Interviewer: What is the target?

Designer: A nickel-binding protein from Paraburkholderia, or possibly one domain of it. The site combines a helical stretch rich in acidic residues with neighbouring strands.

Interviewer: The binder is a nanobody, and both chains are numbered sequentially.

The target sequence: MSYVVVERSFPTPQSDADLSVVEDRLAACSDLHGIVWKRSVVSIDRMHMICEYEAPDAETVRKVQREGSSVFDHIWSGDVIES

The starting binder: EVQLVESGGGVVQPGGSLRLSCAASGSRVRYNTMAWYRQAPGKQRELVALIKSDGSTESADSVKGRFTISRVNAKDTVYLQMNSLRPEDTALYYCYMYRERMFGDDEYWGQGTLVTVSS

How do they meet?

Designer: All structures and binding outcomes here are computed, not measured. In the binder's CDR1 loop, R28 rests against target L32 and Y31 against target G34. Its CDR3 loop contributes R99, R101, M102 and F103.

Interviewer: The first trial combines R28→W and R101→H. What is the expected outcome?

Designer: Binding is likely impaired, so the start remains the working design. The binder's R28 touches target L32, and its R101 forms salt bridges with target E23 and D24. Mostly neutral histidine would replace those poorly, but the variant has no reliable pose, and either substitution could be responsible.

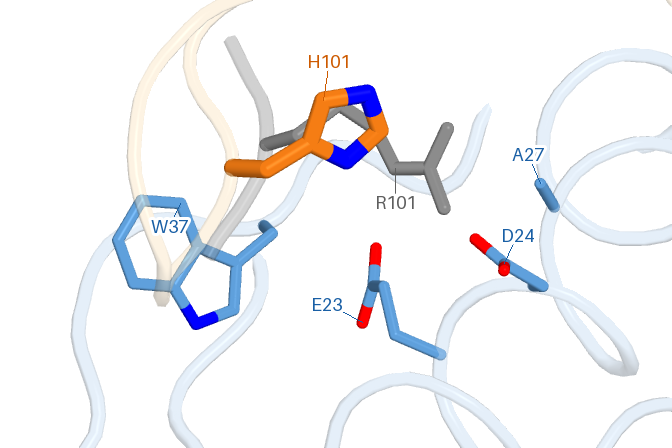
R101→H near target E23, D24 and W37, with the old side chain gray, the new one orange and target residues blue. Dashes in these pictures mark polar contacts in a single prediction; some don't hold up in repeat predictions, and the text doesn't count them.

Interviewer: Imagine only F103→L. How would affinity compare?

Designer: It is predicted to be comparable, and phenylalanine stays. That CDR3 ring lies against target D16, L19 and S20. Leucine's placement is uncertain, but the tie suggests aromaticity is dispensable.

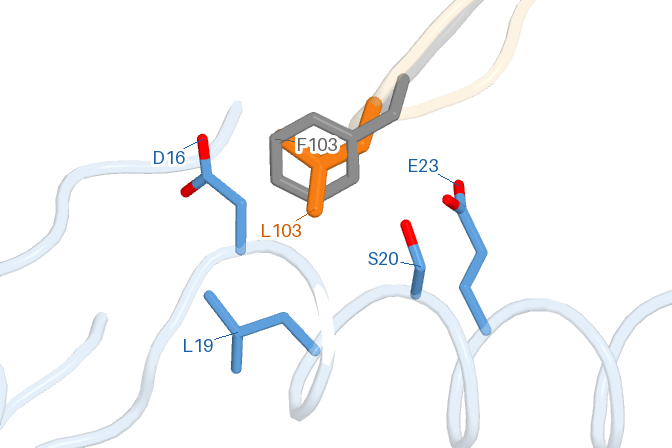
F103→L beside target D16, L19 and S20.

Interviewer: Is E100→V with M102→Y an improvement?

Designer: No, it is a predicted step backward. In CDR3, E100 only grazes target W37, whereas M102 nestles against target W37, S40 and M49 and makes a backbone hydrogen bond to target E23. A rigid ring may fit less well than flexible methionine, though the new pose is unresolved and valine could contribute.

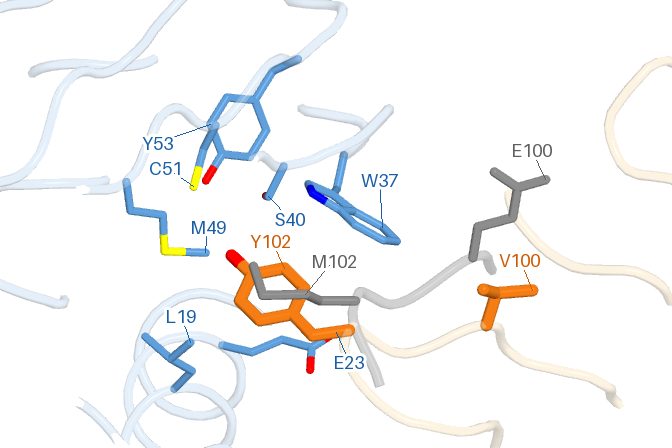
M102→Y and E100→V near target W37, S40 and M49.

Interviewer: Does R99→Y do anything to binding?

Designer: Yes, it is expected to weaken it. This CDR3 arginine leans on target D31 and forms a salt bridge with it. Tyrosine cannot be placed confidently, but losing the charge is a plausible cause.

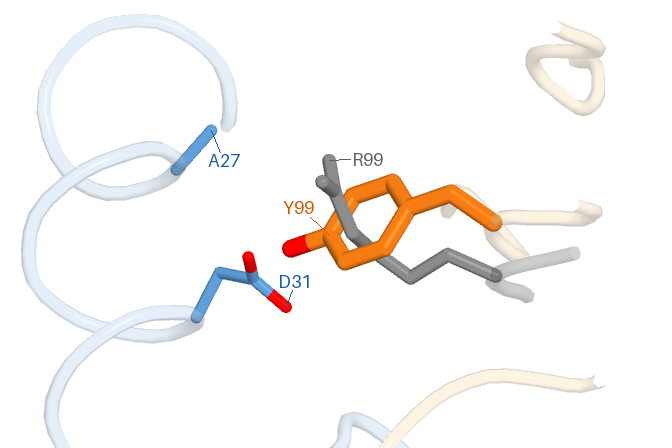
R99→Y beside target A27 and D31.

Interviewer: What is the outlook for M102→R?

Designer: Binding likely suffers, and methionine stays. No dependable pose emerges, but the binder would be presenting a charge to the largely nonpolar patch at target W37 and M49, where shedding water is probably costly.

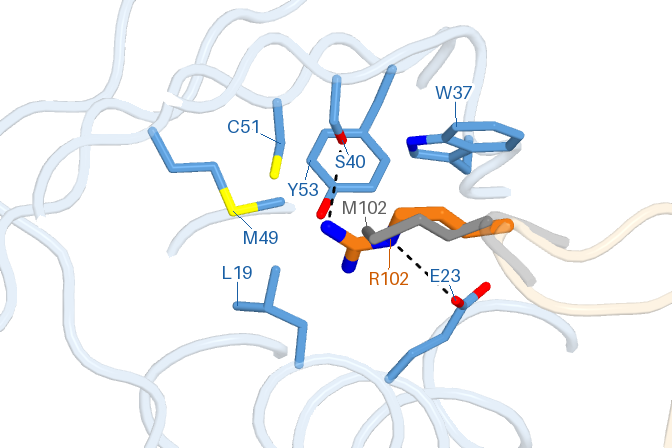
M102→R near target E23, W37 and M49.

Interviewer: Suppose we combine R101→V and F103→R?

Designer: Predicted affinity is lower, so neither is kept. Valine cannot bridge to target E23 and D24, and arginine replaces a nonpolar ring beside target L19. Either could hurt, and the new contacts are unknown.

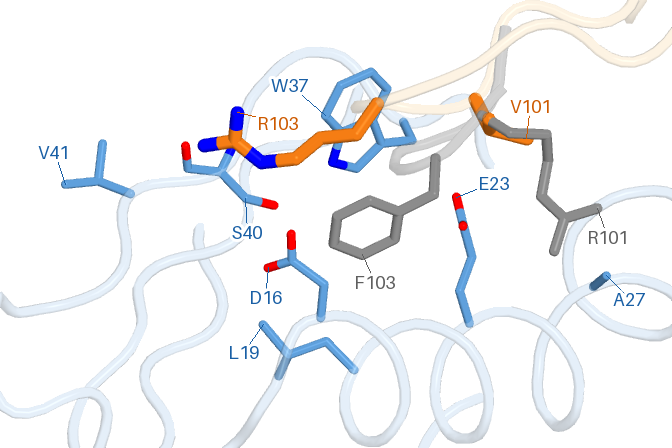
R101→V and F103→R, laid onto the earlier pose, near target D16, L19 and E23.

Interviewer: Is Y31→N predicted to be a step forward?

Designer: Yes, and it becomes the working design. The binder's tyrosine rests on target G34, while asparagine lies against the strand residue V36. A compact side chain may let CDR1 settle more comfortably here.

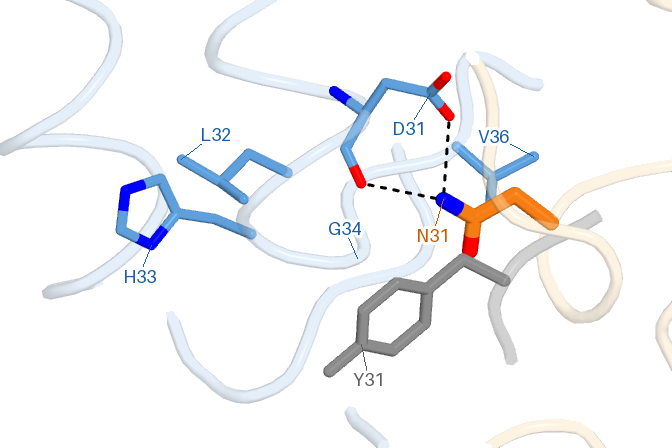
Y31→N near target D31, G34 and V36.

Interviewer: Does N31→K make a difference?

Designer: Yes, it weakens modelled binding, so asparagine stays. Asparagine fits against target V36, whereas lysine has no settled position. Its length or charge may be unsuitable, despite the target's many acids.

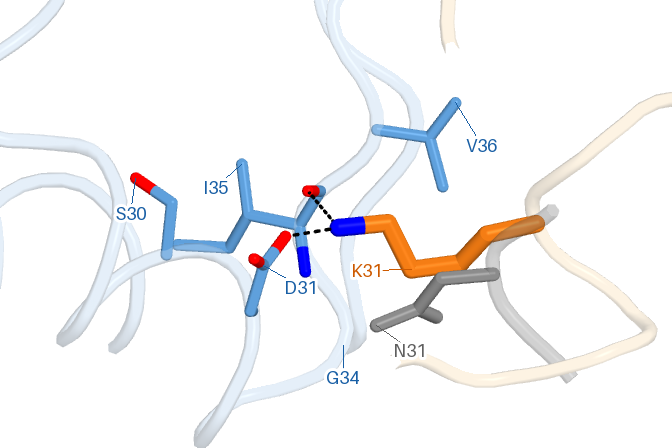
N31→K near target D31, G34 and V36.

Interviewer: What do you expect from R28→Q with R30→Q?

Designer: Binding likely improves, and both are carried forward. In the working design, these CDR1 arginines only brush the target, R28 at D31 and R30 at M1. The binder's new Q28 hydrogen-bonds to the backbone of target L32, while Q30 makes no lasting contact. Its R101 also switches from target E23 and D24 to D31. The new bond may help, but neither substitution is isolated.

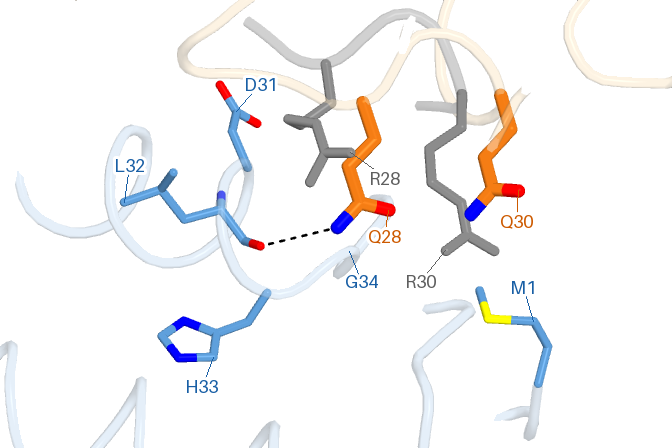
R28→Q and R30→Q near target M1, D31 and L32.

Interviewer: How would affinity compare with F103→S?

Designer: It is predicted to fall, and phenylalanine stays. Serine keeps the contact with target S20 and the backbone bond to E23, even adding a side-chain bond to E23, but it loses D16 and L19. The pose shifts: binder S27 and N31 gain hydrogen bonds to target D31, while R99 and R101 lose their salt bridges there and Q28 releases target L32. The added polar bonds apparently cannot repay those losses.

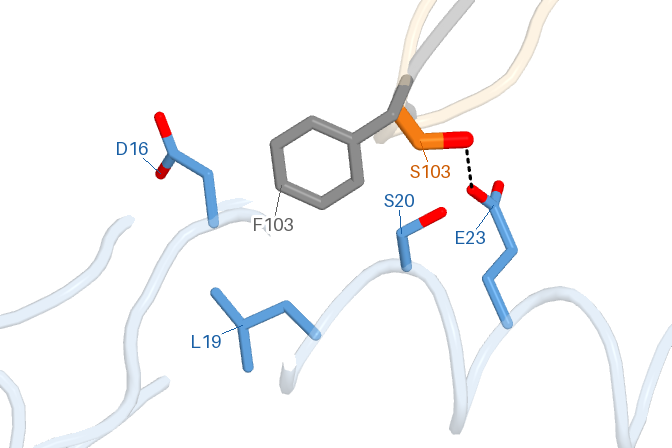
F103→S beside target D16, L19, S20 and E23.

Interviewer: Would S27→Q with N31→D be an improvement?

Designer: No, it is a large predicted setback. In CDR1, S27 skims target D31 and N31 touches target V36. The new aspartate might be repelled by the target's own D31, but the pose is uncertain and glutamine may share the blame.

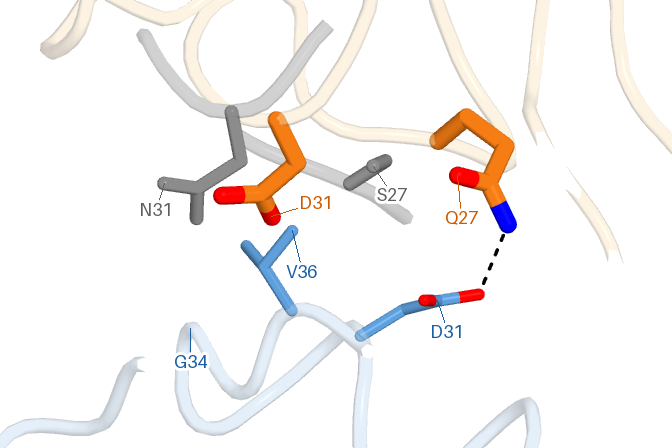
N31→D and S27→Q near target D31, G34 and V36.

Interviewer: Does S27→T alone do anything?

Designer: Not really. It is predicted to be neutral, so serine stays. Both side chains offer a hydroxyl, and both make only glancing contact with target D31.

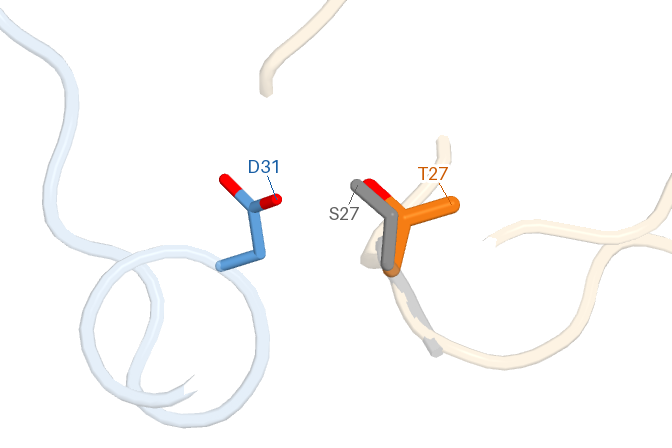
S27→T beside target D31.

Interviewer: What is expected of G26→E?

Designer: Binding is likely impaired, and glycine stays. This CDR1 glycine lightly touches target D31 and L32, whereas glutamate presses against D31, probably causing repulsion. The binder's Q28 also loses its bond to target L32, and its R101 returns from target D31 to E23 and D24.

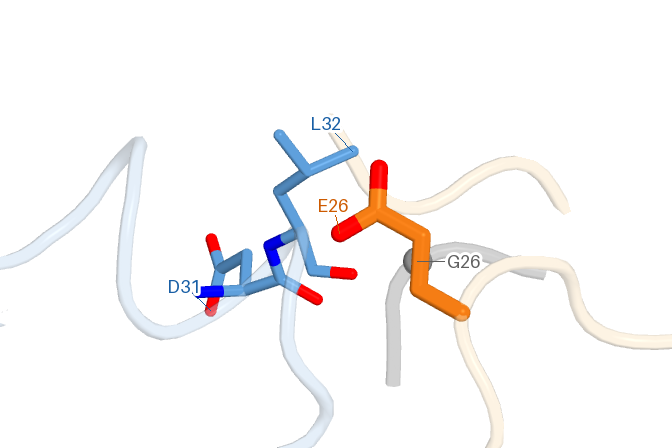
G26→E near target D31 and L32, with the old binder laid onto the new pose.

Interviewer: Imagine F103→I. Where does affinity land?

Designer: Higher, by prediction, making this the working design. Isoleucine keeps phenylalanine's contacts with target D16, L19 and S20 and its backbone bond to E23. Elsewhere, binder S27, Q28 and N31 gain hydrogen bonds to target D31, while Q28 lets go of target L32 and R101 leaves target D31. The local contacts don't explain why isoleucine helps when leucine tied earlier, though its branching near the backbone may reposition the loop.

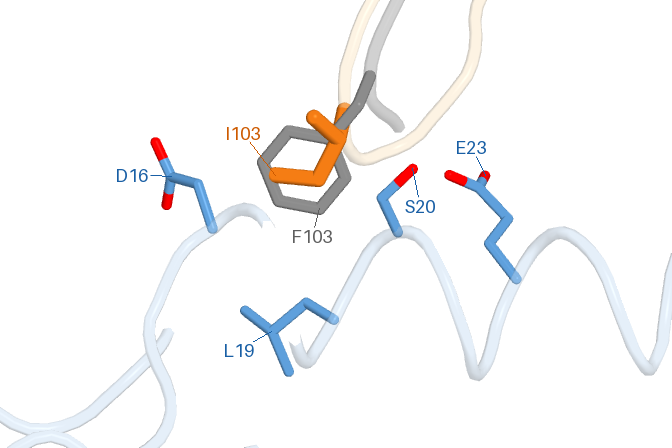
F103→I beside target D16, L19, S20 and E23.

Interviewer: Is G26→S with R101→H an advance?

Designer: No, predicted binding is far worse. The binder's G26 has no steady contact, while its R101 is again bridging to target E23 and D24. With no trustworthy new pose, I suspect the lost charge, although replacing glycine could also strain CDR1.

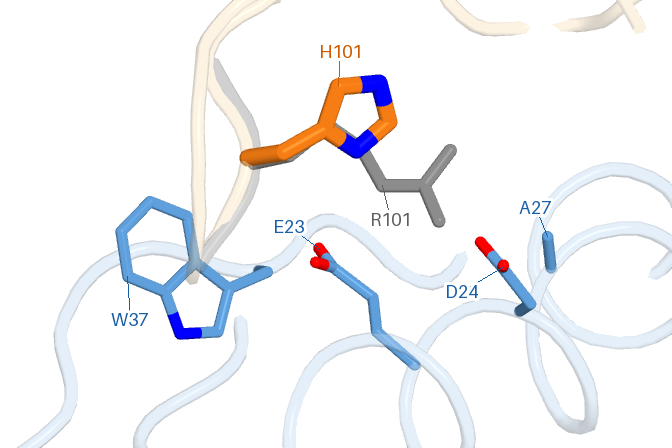
R101→H near target E23, D24, A27 and W37.

Interviewer: Does Q28→W with R101→H change binding?

Designer: Yes, it is expected to weaken it greatly. The binder's Q28 sits against target D31 and bonds to it through its backbone, an arrangement tryptophan might crowd, though the variant cannot be positioned reliably. Histidine again removes the charge facing target E23 and D24. Every pairing with it has fared worse, which is suggestive, but it never appears alone.

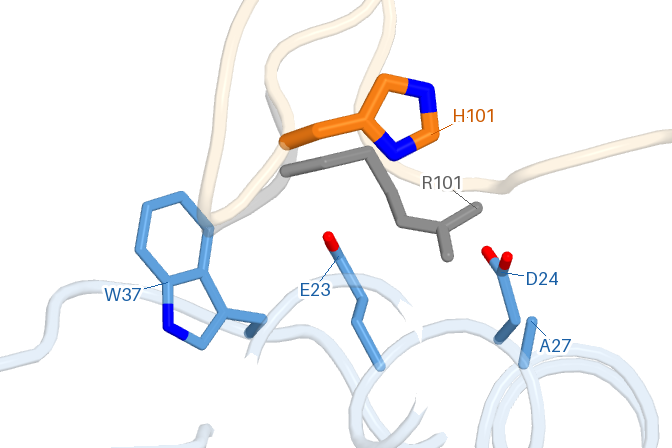
R101→H beside target E23 and D24.

Interviewer: What is the forecast for S27→M with M102→N?

Designer: Binding is likely much poorer, so the working design stands. Methionine lacks the hydroxyl that binder S27 offers target D31, and asparagine is short and polar for the surface M102 covers at target L19, W37 and M49. The new pose is unclear, and either loss could matter.

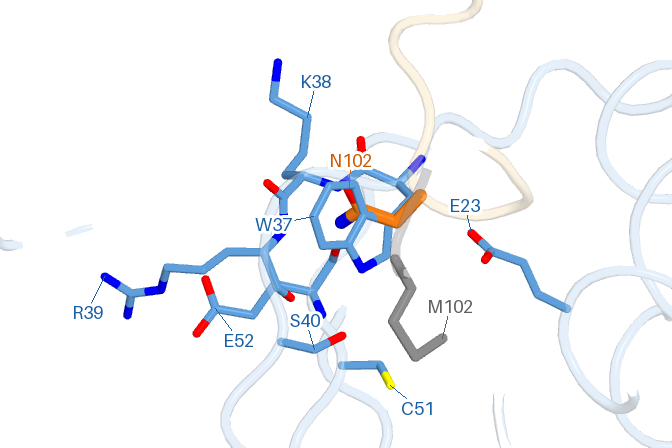
M102→N, laid onto the earlier pose, near target E23, W37 and S40.

Interviewer: Picture R101→K alone. How would affinity compare?

Designer: It is predicted to rise, and lysine is carried forward. It still lies along target E23 and bridges to D24, but gives up arginine's salt bridge with E23. The positive charge survives, yet the contacts don't explain the gain.

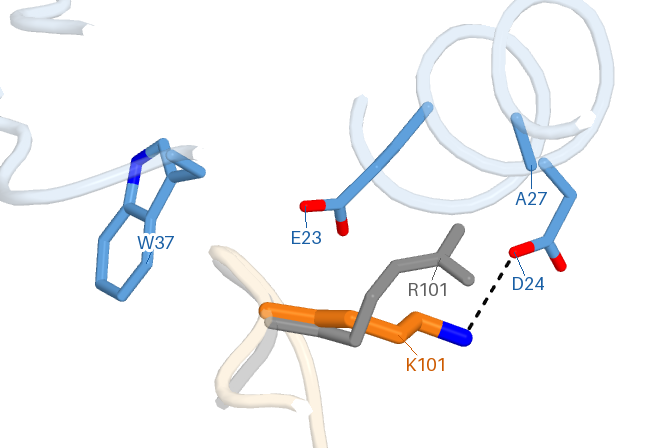
R101→K near target E23, D24 and A27.

Interviewer: Is S27→T with Y98→R an improvement?

Designer: Yes, a predicted one, and both are kept. Threonine preserves serine's hydrogen bond to target D31, and neither residue at CDR3 position 98 steadily touches the target. Elsewhere, binder Q28 regains the backbone of target L32, N32 bonds to target D31 and R99 meets target A27, while E100 leaves target W37. Arginine might act through loop shape or overall charge, but threonine's earlier tie came in a different design, so the credit stays open.

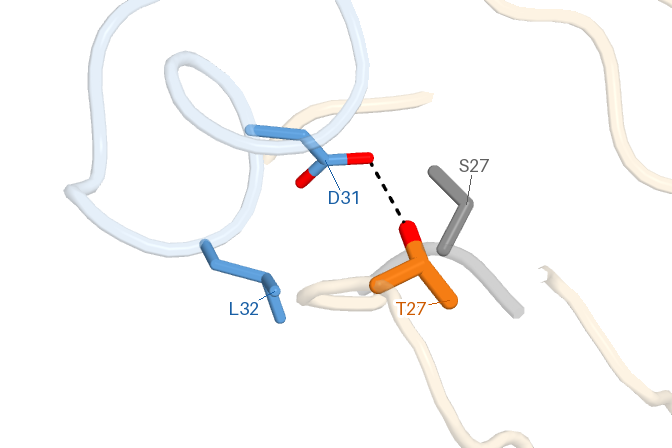
S27→T beside target D31 and L32.

Interviewer: Which design comes out best overall?

Designer: That last one, carrying S27→T, R28→Q, R30→Q, Y31→N, Y98→R, R101→K and F103→I. It is predicted to bind far better than the start, with a confidently modelled interface.

Its sequence: EVQLVESGGGVVQPGGSLRLSCAASGTQVQNNTMAWYRQAPGKQRELVALIKSDGSTESADSVKGRFTISRVNAKDTVYLQMNSLRPEDTALYYCYMRREKMIGDDEYWGQGTLVTVSS

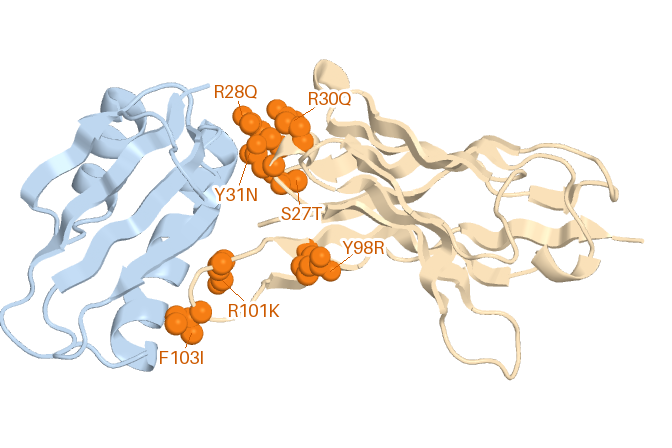
The final complex, with the target pale blue, the binder pale orange and side chains that differ from the start as orange spheres.

Interviewer: So what does this target want from a binder?

Designer: The predictions favor compact, neutral polar residues in CDR1. The binder's T27, Q28, N31 and N32 surround target D31 with hydrogen bonds, while Q28 also holds target L32 and N31 touches target V36.

In CDR3, they favor positive charges placed directly opposite acids, with R99 at target D31 and K101 at target D24. Beside these, they favor nonpolar side chains: flexible M102 against target W37, S40 and M49, and branched I103 against target D16 and S20, each with a backbone bond to target E23. The binder's D106 remains close to target D24, a possible repulsion left untested.

They disfavor acids near target D31, removing the charge at binder position 99 and probably 101, and polar or charged replacements at 102 and 103. Positive charge also needs the proper location, since lysine at binder position 31 and arginine at 102 both lower predicted affinity.